User: The target is a plasmid stabilization protein from Gammaproteobacteria: MANYLVQKAASFRLDEIYQYSLNQWGEKKAKVYISELFDTFSTIEKNKLLSRSIPSEFSVRGYYYQHKKHFVYWKYLKSGEIGIVTILHQRMHQLKHFKNLPVV

The starting design is a 75-residue minibinder: MKEKLIKEYEELLEEMKKIPKSPAFAIKVEKVMEKVRKGVSEKKLKKYIESAKELLKEGSPELFEVFNVLGLLAN

Where do they meet?

Model: Binder helices 2 and 4 cover a hydrophobic patch formed by target Val6, Leu14, Tyr18, Ile34 and Phe38. Around it lie the target's charged Lys8, Asp15 and Asp39, and the binder's tail reaches the target's N-terminal stretch. All structures, and all verdicts on whether a replacement alters binding, are computed rather than measured.

User: Each candidate modifies the best design so far. What does Glu30→Asp + Leu73→Phe do to the starting binder?

Model: Binder Glu30, in helix 2, only grazes target Lys31, and Leu73 in the tail has no steady contact. The candidate scores below the start and has no reliable predicted pose. The old contacts do not explain why.

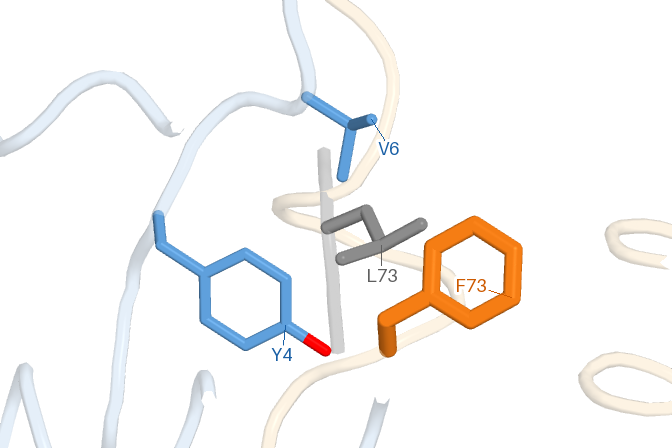
Leu73→Phe near target Tyr4 and Val6, with the old side chain gray, the new one orange and target residues blue. In every panel, a dashed line is a polar contact in that particular model; some don't hold up in repeat predictions, and the text doesn't count them.

User: What about Ala24→Ser + Lys31→Glu?

Model: Both are in binder helix 2. Ala24 rests on target Leu14 and Asp15, with a backbone hydrogen bond to the latter, while binder Lys31 touches target Ser35 and forms a salt bridge with Asp39. The calculation strongly disfavors the pair and yields no dependable complex. Glutamate probably repels target Asp39, though serine could also be costly.

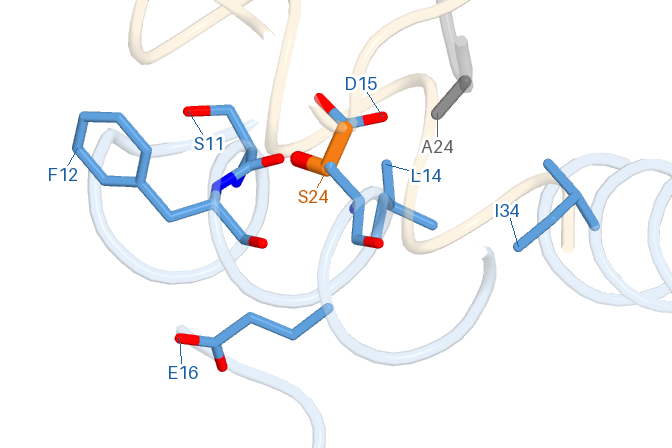
Ala24→Ser, overlaid on the earlier pose, near target Leu14 and Asp15.

User: And Glu30→Arg + Tyr48→Arg?

Model: Binder Glu30 brushes target Lys31, and Tyr48, in binder helix 3, has no stable target partner. This scores far below the start, with its placement unresolved. Charge repulsion or a disturbed binder fold is possible, but the contacts establish neither.

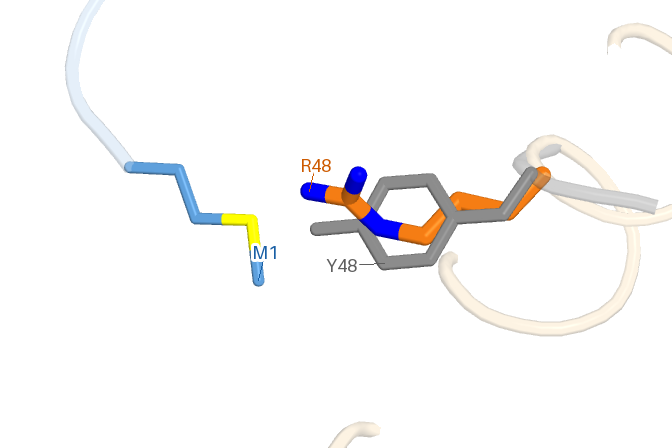
Tyr48→Arg, overlaid on the earlier pose, with target Met1.

User: How does Leu63→Met + Asn68→Tyr fare?

Model: In binder helix 4, Leu63 leans on target Ser11, while Asn68 touches target Leu5 and hydrogen-bonds to the Val6 backbone. The candidate is heavily disfavored, and no trustworthy pose emerges. A bulky tyrosine probably cannot reproduce the short amide's backbone bond, although its effect is not separated from methionine's.

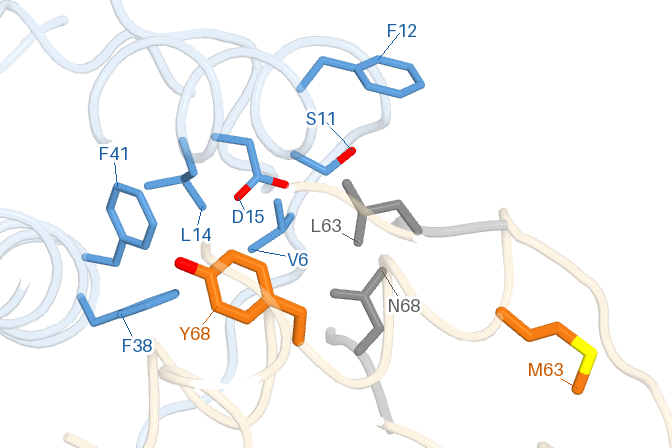
Leu63→Met + Asn68→Tyr, overlaid on the earlier pose, near target Val6, Ser11 and Phe38.

User: What happens with Ala24→Glu + Phe64→Trp?

Model: Binder Ala24 sits against target Leu14 and Asp15, and Phe64, in helix 4, lies along target Lys8. The pair scores far below the start and cannot be placed with confidence. A carboxylate beside target Asp15 is a plausible cause, and the larger tryptophan may add crowding.

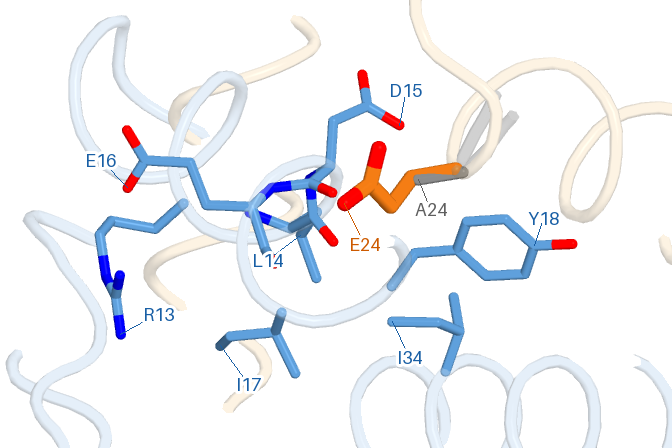
Ala24→Glu, overlaid on the earlier pose, near target Leu14, Asp15 and Tyr18.

User: And with Ser22→Asp + Leu72→Val?

Model: Binder Ser22, in the loop before helix 2, hydrogen-bonds to target Asp15, while the tail's Leu72 makes no lasting contact. This is strongly disfavored, leaving the pose uncertain. Aspartate likely turns a hydrogen-bond donor into a charge that repels target Asp15.

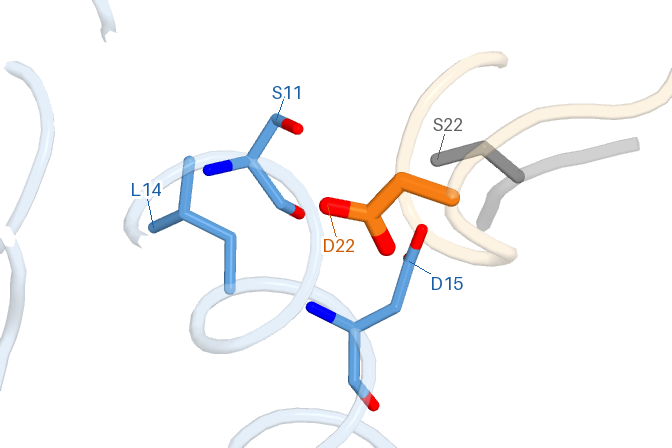
Ser22→Asp, overlaid on the earlier pose, near target Ser11, Leu14 and Asp15.

User: What does Ala24→Arg + Asn75→Met give?

Model: Binder Ala24 contacts target Leu14 and Asp15, and the terminal Asn75 hydrogen-bonds to target Asn3. The candidate scores below the start, without a convincing pose. Arginine complements the aspartate's charge but may be too large here, and methionine lacks the amide's hydrogen-bonding groups.

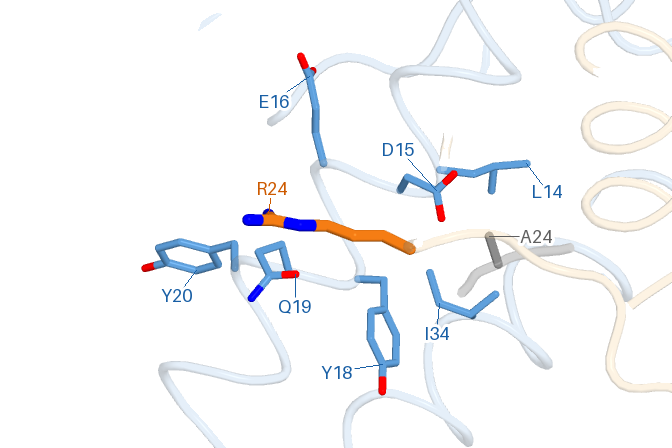
Ala24→Arg, overlaid on the earlier pose, near target Asp15, Tyr18 and Gln19.

User: How about Lys31→Arg + Leu63→Gln?

Model: Binder Lys31 meets target Ser35 and Asp39, and binder Leu63 touches only target Ser11. The calculation favors this candidate, making it the best design so far.

Binder Arg31 keeps the salt bridge and packing, adds a hydrogen bond to the target's Ser35 backbone and reaches its Phe38. Binder Gln63 touches target Ser11 and Phe12 and hydrogen-bonds to the Ser11 backbone and Asp15. Guanidinium and amide groups can each engage several partners, so either replacement could account for the gain.

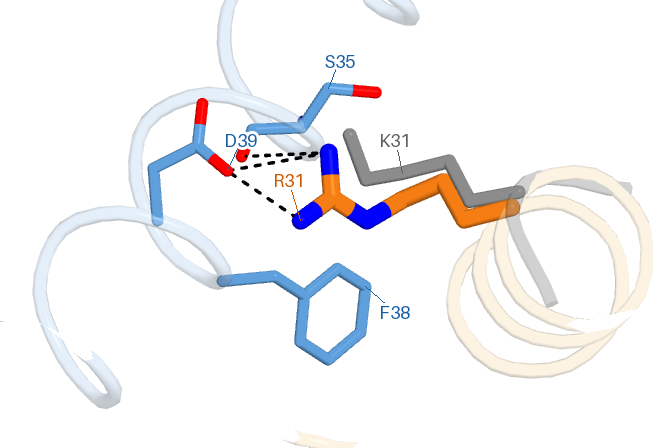
Lys31→Arg with target Ser35, Phe38 and Asp39.

User: With those carried forward, what does Phe64→His + Leu72→Pro do?

Model: Binder Phe64 lies against target Lys8 in the starting model, and binder Leu72 now skims target Asn3. The pair scores above the best design so far, and both replacements are kept.

His64 contacts target Gln7 and Lys8, Pro72 still only skims target Asn3, and binder Lys28 loses a hydrogen bond to target Tyr4. The smaller, polar ring may suit this polar edge, or proline may help by stiffening the tail.

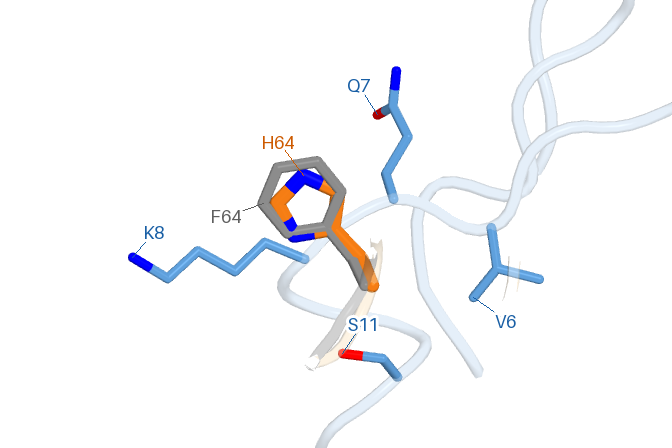
Phe64→His with target Val6, Gln7, Lys8 and Ser11.

User: What about Gln63→Leu + Phe67→Tyr?

Model: Binder Gln63 has its hydrogen bonds to target Ser11 and Asp15 and touches Phe12. Binder Phe67, in helix 4, covers target Ser11, Leu14 and Phe38. The candidate is favored and becomes the best design so far.

The restored Leu63 touches only target Ser11, while Tyr67 keeps the ring's contacts and adds target Val6. Binder Lys28 and the Ala74 backbone gain hydrogen bonds to target Tyr4. Meanwhile, binder Glu30 loses a salt bridge to target Lys31, and binder Asn68 loses packing against target Val6. Tyrosine may seat the helix better, and the glutamine's hydrogen bonds appear dispensable in this setting.

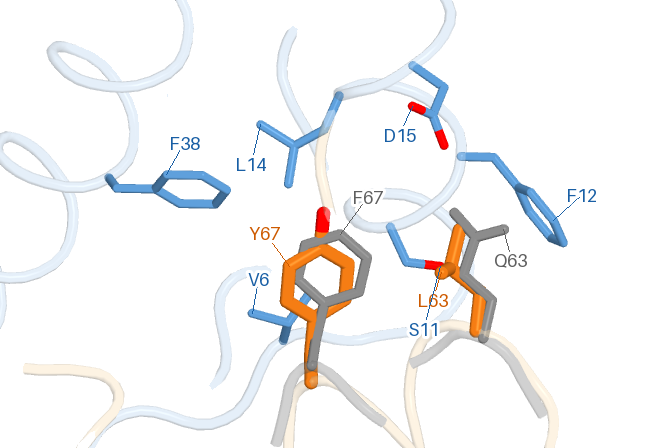
Gln63→Leu + Phe67→Tyr with target Val6, Ser11, Leu14 and Phe38.

User: From there, how does Pro72→His + Ala74→Met do?

Model: In the binder's tail, Pro72 hardly reaches target Asn3, and the Ala74 backbone bonds to target Tyr4. This scores below the best design so far. His72 hydrogen-bonds to target Asn3, and Met74 lies on target Tyr4 while its backbone bonds to target Ser42. Binder Asn75 loses its own bond to that serine, so the new contacts may displace a better tail arrangement.

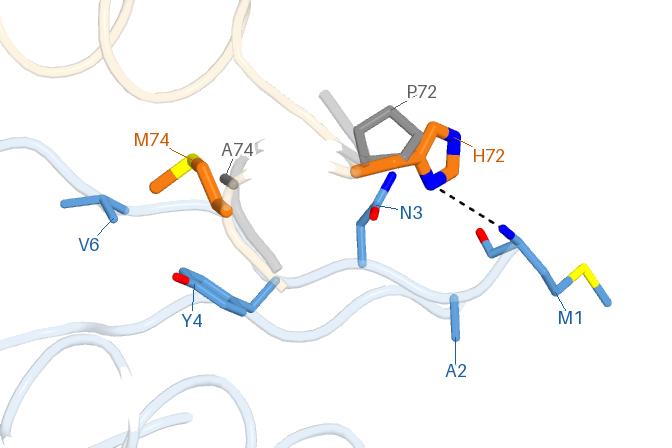
Pro72→His + Ala74→Met with target Asn3 and Tyr4.

User: And His64→Leu + Tyr67→Phe?

Model: Binder His64 meets target Gln7 and Lys8, and binder Tyr67 spans target Val6, Ser11, Leu14 and Phe38. The calculation strongly disfavors the change.

Leu64 shifts to target Val6 and Gln7, and Phe67 loses target Val6. Binder Glu62 gives up its salt bridge to target Lys8, and binder Lys28 and Ala74 lose their bonds to target Tyr4. New polar contacts from binder Glu30, Arg31 and Asn75 apparently do not compensate. The two polar rings may position helix 4 better than purely hydrophobic side chains do.

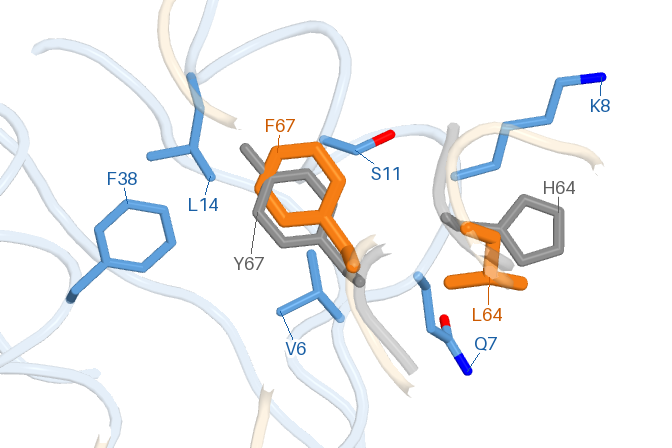
His64→Leu + Tyr67→Phe with target Val6, Gln7, Lys8 and Phe38.

User: What comes of Ile27→Asn + Pro72→Ser?

Model: Binder Ile27, in helix 2, nestles among target Tyr18, Lys31, Ile34 and Phe38, whereas binder Pro72 just brushes target Asn3. The candidate falls far below the best design so far, with no reliable pose. Burying a polar amide in that largely hydrophobic cluster is the likelier problem, though serine may also loosen the tail.

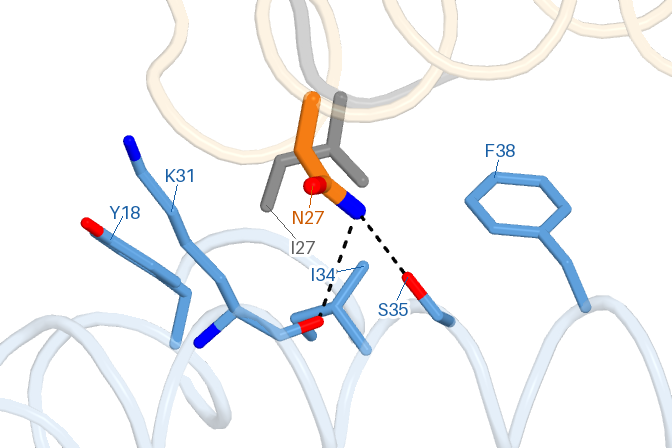
Ile27→Asn with target Tyr18, Lys31, Ile34 and Phe38.

User: How about Ala24→Met + Gly71→Ala?

Model: Binder Ala24 still fits against target Leu14 and Asp15, and Gly71, in the tail, lightly touches target Asn3. This is heavily disfavored, and the complex is left unresolved. Methionine may crowd a close approach, or alanine may restrict a turn that needs glycine's flexibility.

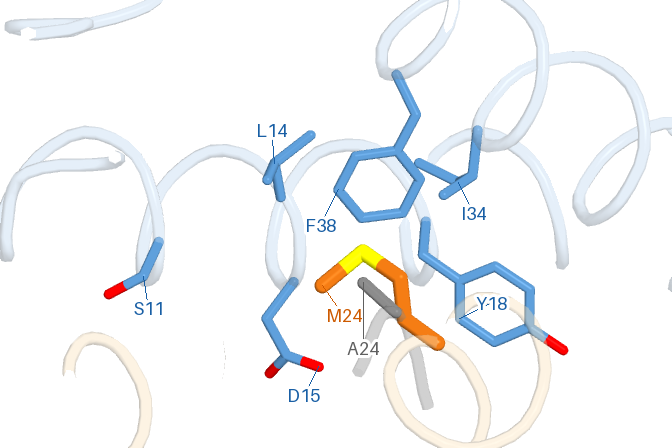
Ala24→Met with target Leu14, Asp15, Tyr18 and Ile34.

User: What does Lys28→Tyr + Asn75→His do?

Model: Binder Lys28, in helix 2, lies on target Phe38 and hydrogen-bonds to Tyr4. Binder Asn75 touches target Tyr4 and bonds to Ser42 and the Ala2 backbone. The pair scores below the best design so far. Tyr28 retains only target Phe38, His75 bonds to target Asn3 instead, and binder Ala74 loses its bond to target Tyr4. The thinner hydrogen-bond network probably explains the drop.

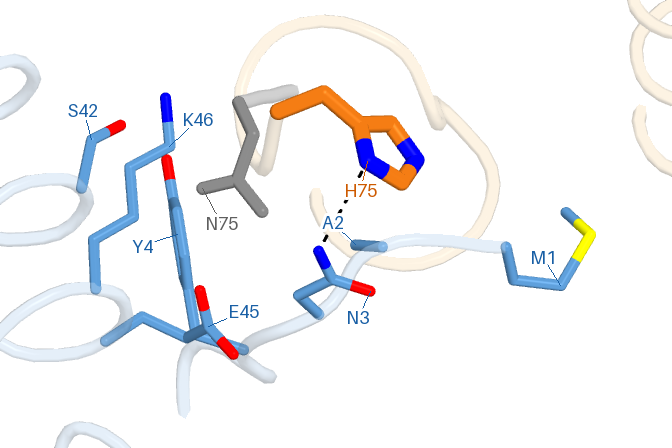
Asn75→His with target Ala2, Asn3, Tyr4 and Ser42.

User: And Leu63→Asn + Tyr67→Arg?

Model: Both binder residues touch target Ser11, and the tyrosine also covers target Val6, Leu14 and Phe38. The calculation disfavors this by a wide margin. Asn63 has no steady contact, and binder Ala74 loses its bond to target Tyr4. Arg67 keeps target Ser11 and forms a salt bridge with Asp15, but leaves the hydrophobic patch. That charge pair seems a poor exchange for aromatic packing.

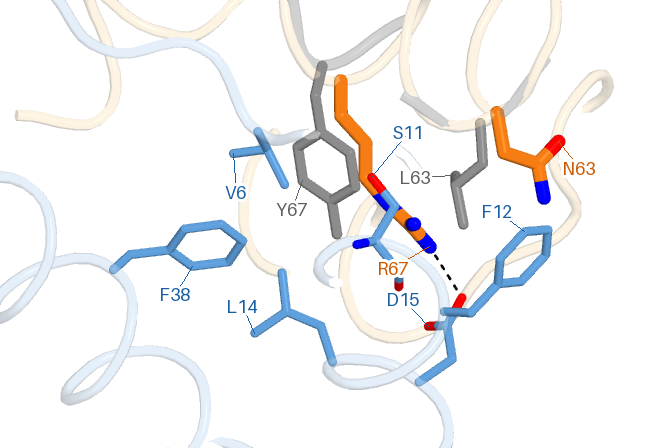
Leu63→Asn + Tyr67→Arg with target Ser11, Leu14, Asp15 and Phe38.

User: What about Ala24→Val + Asn75→Gln?

Model: Binder Ala24 rests on target Leu14 and Asp15, bonding to the latter through its backbone, and binder Asn75 engages target Ala2, Tyr4 and Ser42. The candidate scores far below the best design so far.

Val24 reaches target Leu14, Tyr18, Ile34 and Phe38 but loses Asp15. Gln75 touches target Asn3 and Tyr4, hydrogen-bonding only to Asn3, and binder Ala74 loses its bond to target Tyr4. Even modest extra bulk may push both sites away from their polar partners.

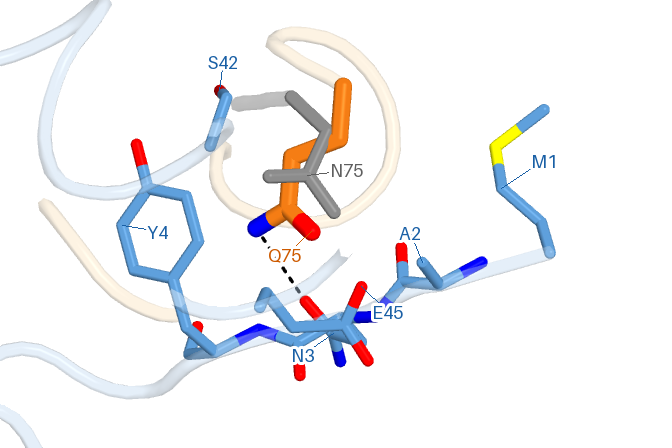
Asn75→Gln with target Ala2, Asn3, Tyr4 and Ser42.

User: Which design is best overall?

Model: It carries Lys31→Arg + Phe64→His + Phe67→Tyr + Leu72→Pro, with position 63 back at leucine. It scores far above the start, and its interface is predicted with confidence.

Its sequence is: MKEKLIKEYEELLEEMKKIPKSPAFAIKVERVMEKVRKGVSEKKLKKYIESAKELLKEGSPELHEVYNVLGPLAN

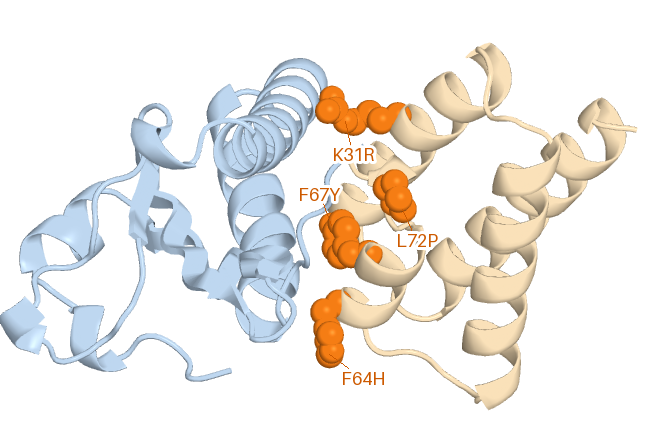
The final complex, with the target pale blue, the binder pale orange and side chains that differ from the start as orange spheres.

User: What does this target want from a binder?

Model: Every candidate pairs two replacements, so preferences at single positions are inferences. The predictions favor covering the target's hydrophobic patch with an aliphatic side chain at binder position 27 and an aromatic one, preferably tyrosine, at 67. Binder Pro23 and Leu63 add packing against target Tyr18 and Ser11. At target Asp15, they favor a hydrogen-bond donor at binder position 22 and a small alanine at 24, where every larger residue tried belongs to a disfavored candidate.

Around the rim, they favor binder Arg31 opposite target Asp39, binder Glu62 and His64 beside target Lys8, and binder Asn68 on the target's Val6 backbone. Binder Lys28, Ala74 and Asn75 hold the region around target Tyr4, perhaps aided by proline at 72.

The predictions argue against acidic side chains facing target Asp15 or Asp39, strongly polar residues at binder positions 27 and 67, and bulk that gains contacts at the expense of the hydrogen bonds from binder Ala24 and the tail.